Nanobody design against a galactitol-specific phosphotransferase IIB component

The site on the galactitol-specific IIB component of the Enterobacterales phosphotransferase system posed a mixed chemical problem. A binder had to cover exposed leucine, phenylalanine and methionine side chains on a helix while accommodating the polar groups of neighbouring loops.

Target sequence: MQLACDSTRVKRLKTDKEQVNNMKIMAICGSGLGSSFMVEMNIKKVLKKLNIQADVQHSDLSSAIPGEADLFVMAKDIAASASIPENQLVVITNIIDINELETKLIAHFEKHPVS

Starting nanobody: EVQLVESGGGLVQPGRSLTLSCAASGSISDIYFMGWYRQAPGKQRELVAAIFEGNTNYADSVKGRFTISRDNAKNSIYLQMNSLRPEDTALYYCARLKDGTTFEFYWGQGTQVTVSS

In silico complex, binder last:
């Protein structure tokens, strides 16, 4: 039977459980004035509303390197200076507008689904 | 227009404590990100501590020694500074977010903290 053979194969092929389950989202704003901290807090609020699990952090522009996170949420004023691919980038205009953030995150996940 | 008035600075010996206060007045929106910043001689202004919707953020150099708090009824924030070190010597500013699109802040005029023997 299919399930019996698959179950035996899966049990023998079990590997280390080192894989991180959550995507990493990084909030980035221009200077160390605390704006990225605000964006981080608002991302967490939106993700909780959408029932999405992710590791959300904030940092500065120097951390805006494609390998440092799965998704970057960046303020408009600095996004033009970053070399982040479109499929890893959400640009926000008003860092405290939670409706803008929600709308753009939903649109991003619909346009760039994780396979 | 928002006005920010800092107080509580002074000259203290290393290891001592100070409490800074910042009172906000004027035409105040519901945007209430506020924080403490400092500028030492010859250095750029840097974030010390911030509070946004009940969440706090601290510079690594002050974690465990400084505590930011807010009194919403008085529209005020405070900075409790413990175990002060000479490197904490600076002009301390209170700031409140003015606009989330342009990232502009209202700034106080600052209060001097000097830590020396």
């Amino acid at each position: 039977m299919q399930l019996a053979c698959d179950s035996t194969r899966v049990k023998r092929l079990k590997t280390d459980k080192e894989q991180v389950n959550n995507m990493k989202i990084m909030a980035i704003c221009g200077s160390g004035l605390g704006s990225s901290f605000m964006v981080e807090m608002n991302i967490k609020k939106v993700l909780k509303k959408l029932n999405i699990q992710a590791d959300v952090q904030h940092s500065d522009l120097s951390s805006a390197i494609p390998g440092e996170a799965d998704l970057f949420v960046m303020a408009k004023d600095i996004a033009a200076s970053a070399s982040i691919p479109e499929n890893q980038l959400v640009v926000i205009t008003n860092i405290i507008d939670i409706n803008e953030l929600e709308t753009k995150l939903i649109a991003h996940f619909e346009k760039h689904p994780v396979s | 227009e928002v006005q920010l008035v800092e107080s509580g600075g002074g000259l203290v010996q290393p290891g001592r404590s100070l409490t800074l206060s910042c009172a906000a007045s004027g035409s105040i929106s519901d945007i209430y990100f506020m924080g403490w910043y400092r500028q030492a001689p010859g250095k750029q202004r840097e974030l010390v501590a911030a509070i946004f919707e009940g969440n706090t953020n601290y510079a690594d150099s002050v974690k465990g020694r400084f505590t930011i708090s807010r009194d919403n009824a008085k529209n005020s924030i405070y900075l409790q500074m413990n175990s002060l070190r000479p490197e904490d010597t600076a002009l301390y500013y209170c700031a409140r977010l003015k606009d989330g699109t342009t990232f502009e802040f209202y700034w106080g005029q600052g209060t001097q903290v000097t830590v020396s023997s």

All structures and binding outcomes here were computational predictions, and none was measured. Residues were numbered sequentially along each chain, without an antibody numbering scheme.

Trial 1. E53D, G100M and F103K were made in the starting design. Binder Glu53, in CDR2, had formed a salt bridge with target Lys45. In CDR3, Gly100 had shared a backbone hydrogen bond with target Ile95, and Phe103 had rested against target Ser35 and Ile95. Scoring these replacements suggested far poorer binding. No reliable pose emerged, although placing a charged lysine against a nonpolar surface was a plausible cost.

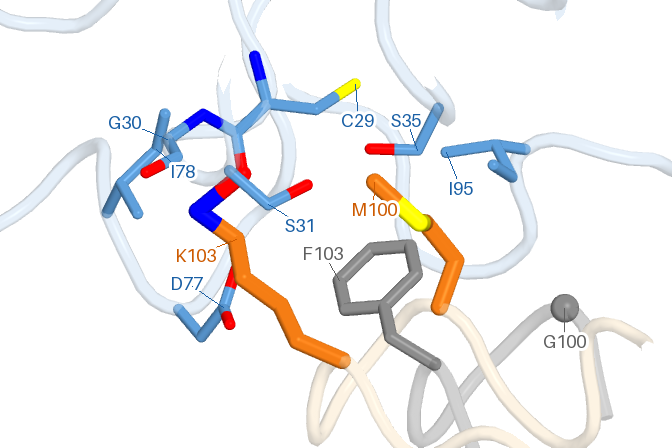
F103K and G100M near target Ser35, Asp77 and Ile95, with old side chains gray, new ones orange and target residues blue. These views use one predicted model apiece and draw its polar contacts as dashes; the discussion ignores those that don't recur across predictions.

Trial 2. I31F, N57K and G100Y altered all three CDRs, where Ile31 had touched target Ile96, Asn57 had met target Phe37, and Gly100 had bonded to target Ile95. As a result, predicted affinity decreased sharply. The complex could not be modelled with confidence, leaving the cause unresolved.

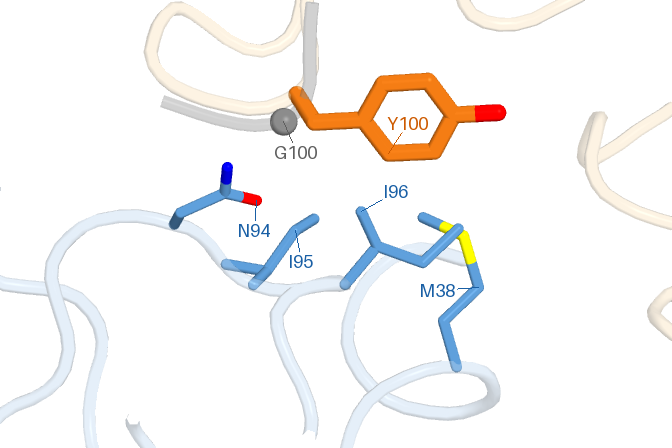
G100Y beside target Met38, Asn94, Ile95 and Ile96.

Trial 3. F52Y and T56G in CDR2 accompanied G100R. Binder Phe52 had covered target Phe37, Met38, Met41 and Asn42, while Thr56 had only grazed target Phe37. The mutant was classified computationally as strongly affinity-reducing. Its placement was uncertain. Like both earlier variants, it put a large side chain at binder position 100, which may have disturbed the backbone pairing there.

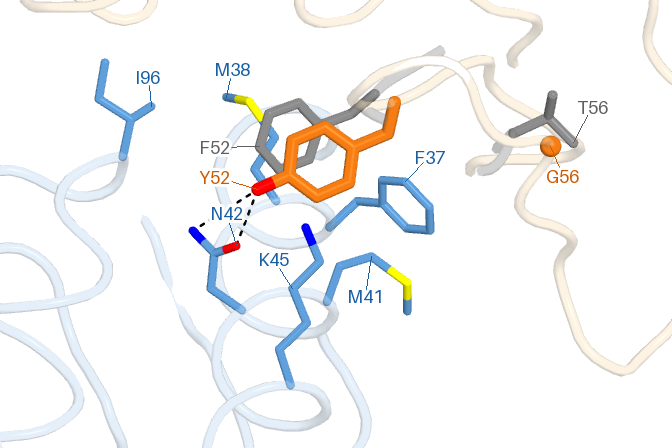
F52Y and T56G with target Phe37, Met38, Met41 and Asn42.

Trial 4. F52Y was paired with N57L, at two binder positions that had both contacted Phe37 on the target helix. With this pair, affinity was expected to increase, and the variant became the running best. Tyr52 gave up target Phe37 but kept its other helix contacts and hydrogen-bonded to target Asn42. Leu57 lay against target Phe37, and binder Phe103 gained target Cys29. The added hydroxyl, a more hydrophobic partner for the target's ring, or both could have helped.

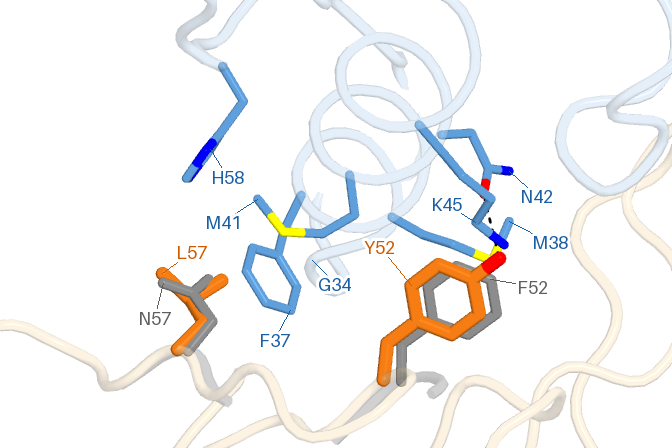
F52Y and N57L with target Phe37, Met41, Asn42 and His58.

Trial 5. T101E and F103Y changed CDR3. Thr101 had brushed target Thr93 and Asn94, while Phe103 had sat among target Cys29, Ser31, Ala75, Asp77 and Ile95. Once these were introduced, the modelled interaction weakened greatly. Glu101 settled against target Thr93 and Asn94, Tyr103 contacted target Ser31, Ser35 and Ile95, and binder Phe33 lost target Gly34. In this background the ring at 103 apparently slipped from its seat, which may have been the cost.

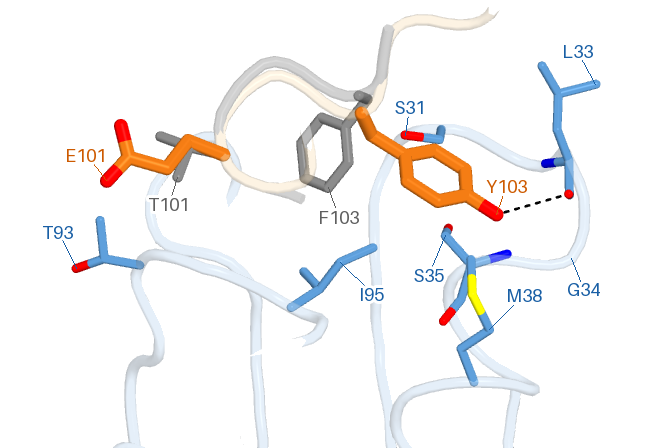
F103Y and T101E near target Ser31, Ser35, Thr93 and Ile95.

Trial 6. E53F, L97Y and F105W replaced the partner of target Lys45 and two CDR3 residues. Leu97 had touched target Met38, Ile95 and Ile96, and Phe105 had touched target Leu33. With these made, binding was predicted to be far poorer. No dependable pose was obtained. Phenylalanine could not keep the salt bridge, and the larger rings may have crowded the interface.

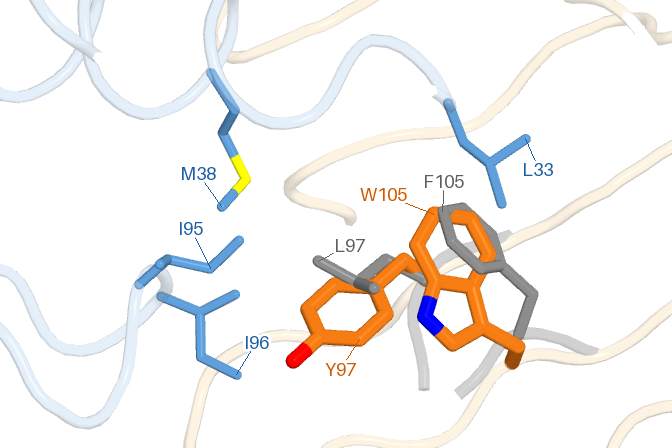
L97Y and F105W laid onto the earlier design's pose, near target Leu33, Met38, Ile95 and Ile96.

Trial 7. T56K, L97F and F103I changed the binder's peripheral Thr56 and two of its contacts with target Ile95, Leu97 and Phe103. Scoring the set suggested much poorer binding. The model gave no trustworthy arrangement. Both CDR3 replacements stayed hydrophobic, so shape may have mattered, although the lysine could not be excluded.

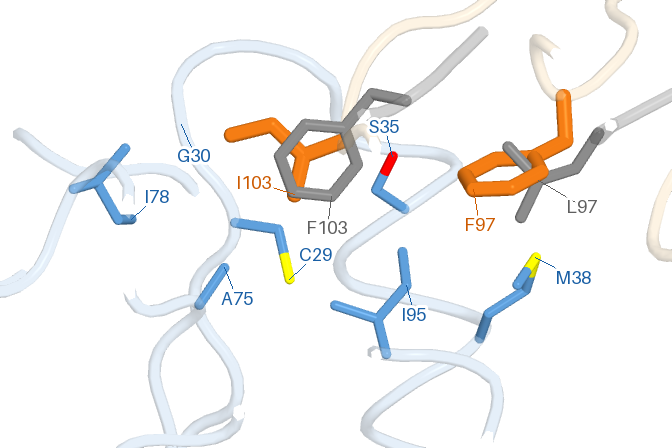
F103I and L97F near target Cys29, Met38, Ala75 and Ile95.

Trial 8. Y52W, L57D and G100P altered the binder's partners for target Asn42, Phe37 and Ile95, respectively. As a result, computed affinity fell steeply. The pose was unresolved. Losing the tyrosine hydroxyl and setting a carboxylate beside an aromatic ring were possible penalties, but no replacement was isolated.

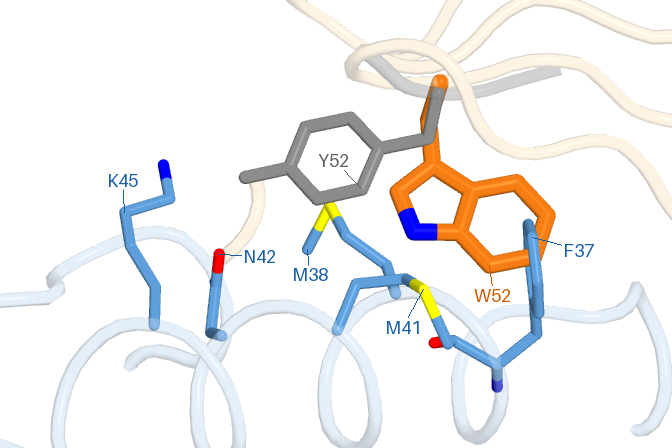
Y52W laid onto the earlier design's pose, beside target Met38, Met41 and Asn42.

Trial 9. F33Y, N55F and G100Y came next. Phe33 in CDR1 had touched target Gly34 and Met38, Asn55 in CDR2 had touched target Phe37 and Met41, and Gly100 had paired with target Ile95. Affinity was expected to decrease greatly. Tyr33 traded target Gly34 for Phe37, and Phe55 added target Lys45. Tyr100 reached target Met38 and Ile96 but lacked the backbone hydrogen bond. Binder Phe103 and Phe105 lost target Asp77 and Leu33, respectively. The added packing apparently did not repay these losses.

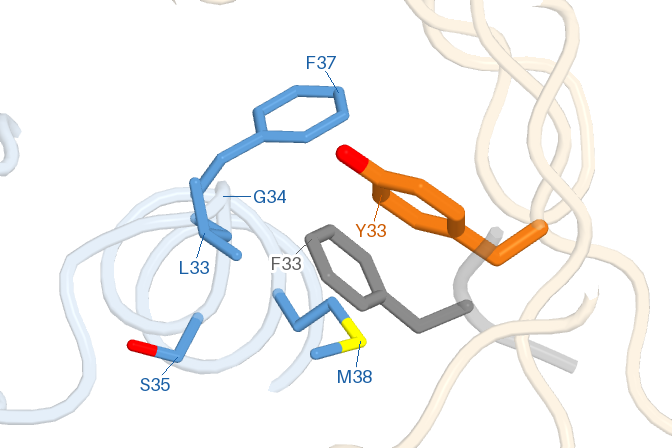
F33Y beside target Gly34, Phe37 and Met38.

Trial 10. Y52W, N55D and T101I changed two binder residues lying on target Met41 and one skimming target Thr93 and Asn94. Once they were introduced, the predicted interaction weakened. Trp52 and Asp55 retained the helix packing, and Ile101 engaged its loop neighbours more fully. The hydrogen bond to target Asn42 disappeared, a plausible contributor alongside the new charge at binder position 55.

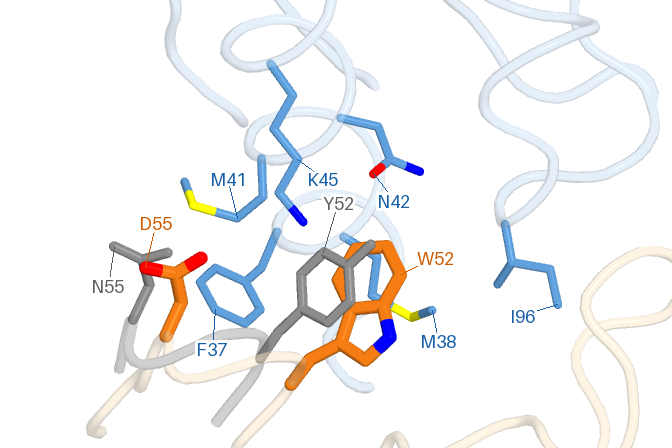
Y52W and N55D with target Phe37, Met41 and Asn42.

Trial 11. F33Y, G100P and F103Y were combined. Phe33 had covered target Gly34 and Met38, Gly100 had bonded to target Ile95, and Phe103 had occupied the patch around target Cys29 and Ala75. Binding was predicted to be better, and all three joined F52Y and N57L in the running best. Tyr33 kept the same contacts. Pro100 preserved the backbone bond and added packing against target Asn94 and Ile96. Tyr103 stayed among target Cys29, Ala75, Asp77 and Ile95 and hydrogen-bonded to the target Thr93 backbone. Target Leu33 passed from binder Tyr37 and Phe105 to framework Leu47, losing a hydrogen bond, while binder Ala50 and Tyr52 gained target Phe37. Each replacement had appeared in a losing combination, so context mattered. Proline may have stiffened CDR3 in a shape that suited Tyr103.

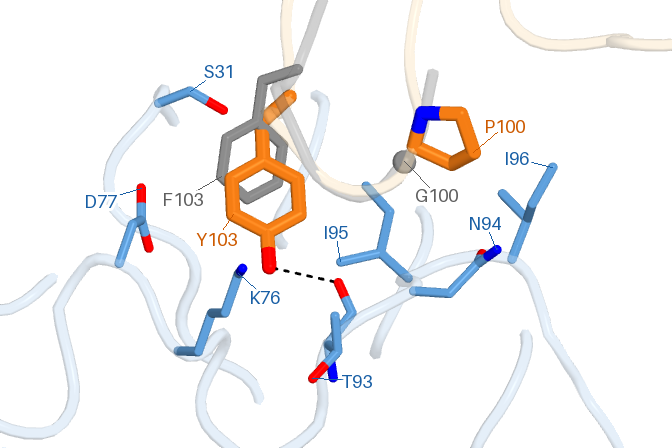
F103Y and G100P near target Asp77, Thr93, Asn94, Ile95 and Ile96.

Trial 12. L97V, P100N and T101Q altered CDR3, where Leu97 had touched target Met38, and Pro100 and Thr101 had lined the target loop from Thr93 to Ile96. The prediction classified this mutant as strongly affinity-reducing. It yielded no credible pose. A shorter side chain at 97 and a more flexible backbone at 100 were possible causes.

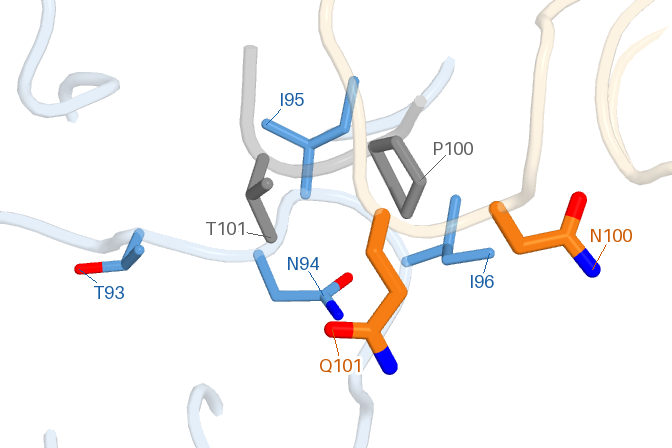
P100N and T101Q laid onto the earlier design's pose, along target Thr93 to Ile96.

Trial 13. Y33V and N55T replaced binder Tyr33, which had covered target Gly34 and Met38, and Asn55, which had met target Phe37 and Met41. Scoring the pair suggested far poorer binding. Val33 reached only target Met38, and Thr55 only target Lys45. Both branched side chains probably left the helix less well covered, particularly at its glycine, where a flat ring can approach closely.

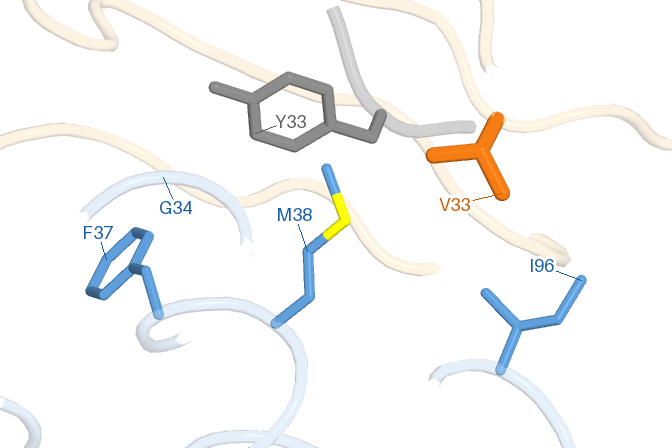
Y33V beside target Gly34, Phe37 and Met38.

Trial 14. Y32N, G54E and T101E were made together. Binder Tyr32 in CDR1 and Gly54 in CDR2 had lacked persistent target contacts, while Thr101 had rested on target Thr93 and Asn94. As a result of these replacements, predicted affinity increased, and all three entered the running best. Asn32 and Glu54 still made no lasting contact, and Glu101 kept the same neighbours. The contacts did not explain the gain.

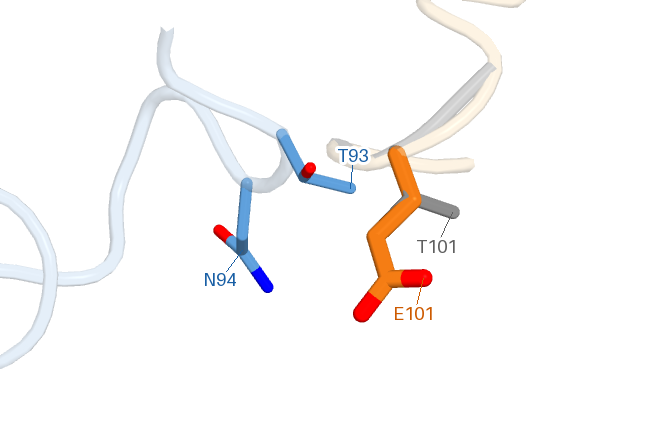
T101E beside target Thr93 and Asn94.

Trial 15. Y52F, L57H and Y103M followed. Tyr52 had hydrogen-bonded to target Asn42, Leu57 had touched target Phe37 and His58, and Tyr103 had bonded to the backbones of target Lys76 and Thr93. With these replacements, affinity was expected to drop sharply. Phe52 kept its packing, His57 retained only target Phe37, and Met103 contacted just target Ser35 and Ile95. The hydrogen bonds of both tyrosines vanished, as did that of binder Pro100, which together probably explained much of the decline.

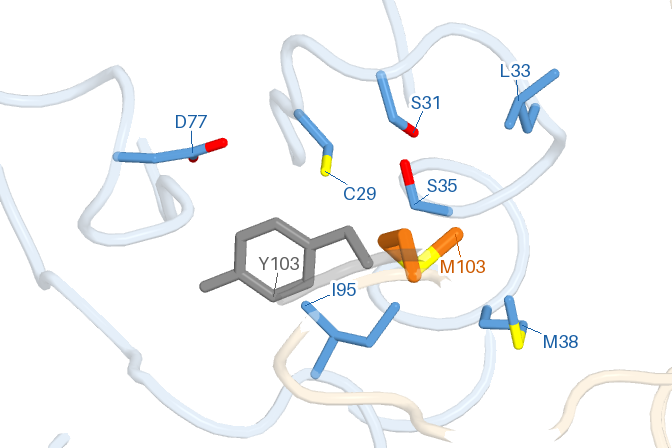
Y103M near target Cys29, Ser35, Asp77 and Ile95.

Trial 16. A50M, L57V and Y103E replaced two CDR2 contacts with target Phe37 and the binder ring beside target Cys29 and Asp77. Once they were introduced, the modelled interaction weakened greatly. The pose shifted, Met50 made no stable contact, and Val57 lost target His58. Glu103 hydrogen-bonded to target Ser35 and still touched Ile95, but abandoned the tyrosine's other partners. A carboxylate may have been ill suited to a partly nonpolar patch containing an aspartate, and methionine may have been too long at position 50.

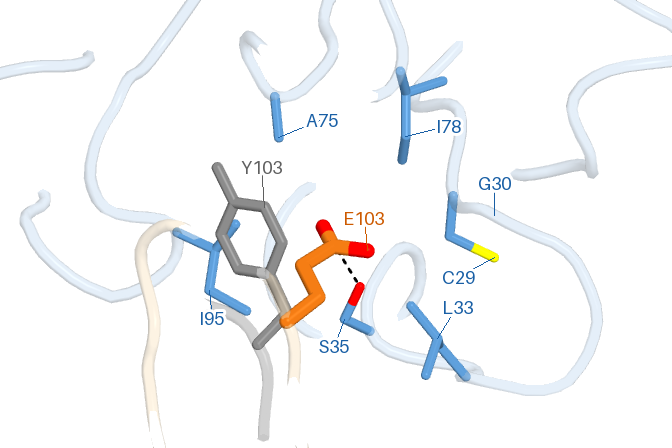
Y103E near target Cys29, Ser35, Ala75 and Ile95.

The overall best was the design from trial 14, predicted to bind far better than the start and modelled with a confident interface. It carried Y32N, F33Y, F52Y, G54E, N57L, G100P, T101E and F103Y.

Final sequence: EVQLVESGGGLVQPGRSLTLSCAASGSISDINYMGWYRQAPGKQRELVAAIYEENTLYADSVKGRFTISRDNAKNSIYLQMNSLRPEDTALYYCARLKDPETYEFYWGQGTQVTVSS

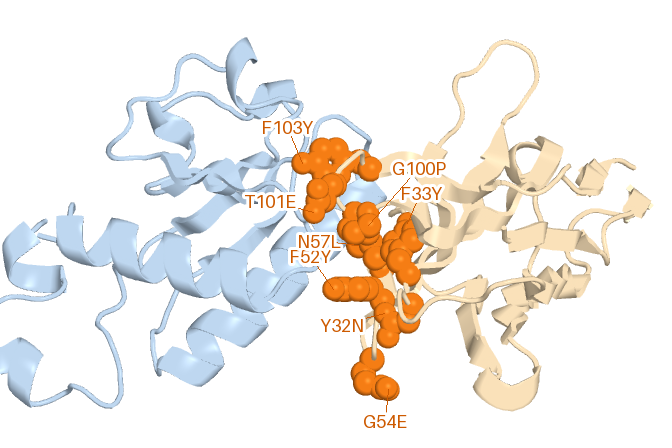
The final complex, with the target pale blue, the binder pale orange and side chains that differ from the start as orange spheres.

On the target helix, the predictions favored an aromatic ring at binder position 33 over target Gly34 and Met38, and a tyrosine at 52 that combined broad packing with a hydrogen bond to target Asn42. Binder Ala50, Asn55 and Leu57 surrounded target Phe37, binder Leu97 and Phe105 covered target Met38, and binder Glu53 paired with target Lys45. On the target loops, they favored proline at binder position 100, with its backbone bond to target Ile95 intact, together with a tyrosine at 103 that packed near target Cys29 and Ala75 while bonding to the target backbone.

The predictions disfavored combinations that put large side chains at binder position 100, replaced Leu97, removed the rings at 33 or 103, introduced tryptophan at 52, or placed a charge at 57. Because every trial changed several residues, these preferences applied to combinations, and none was established for a replacement alone.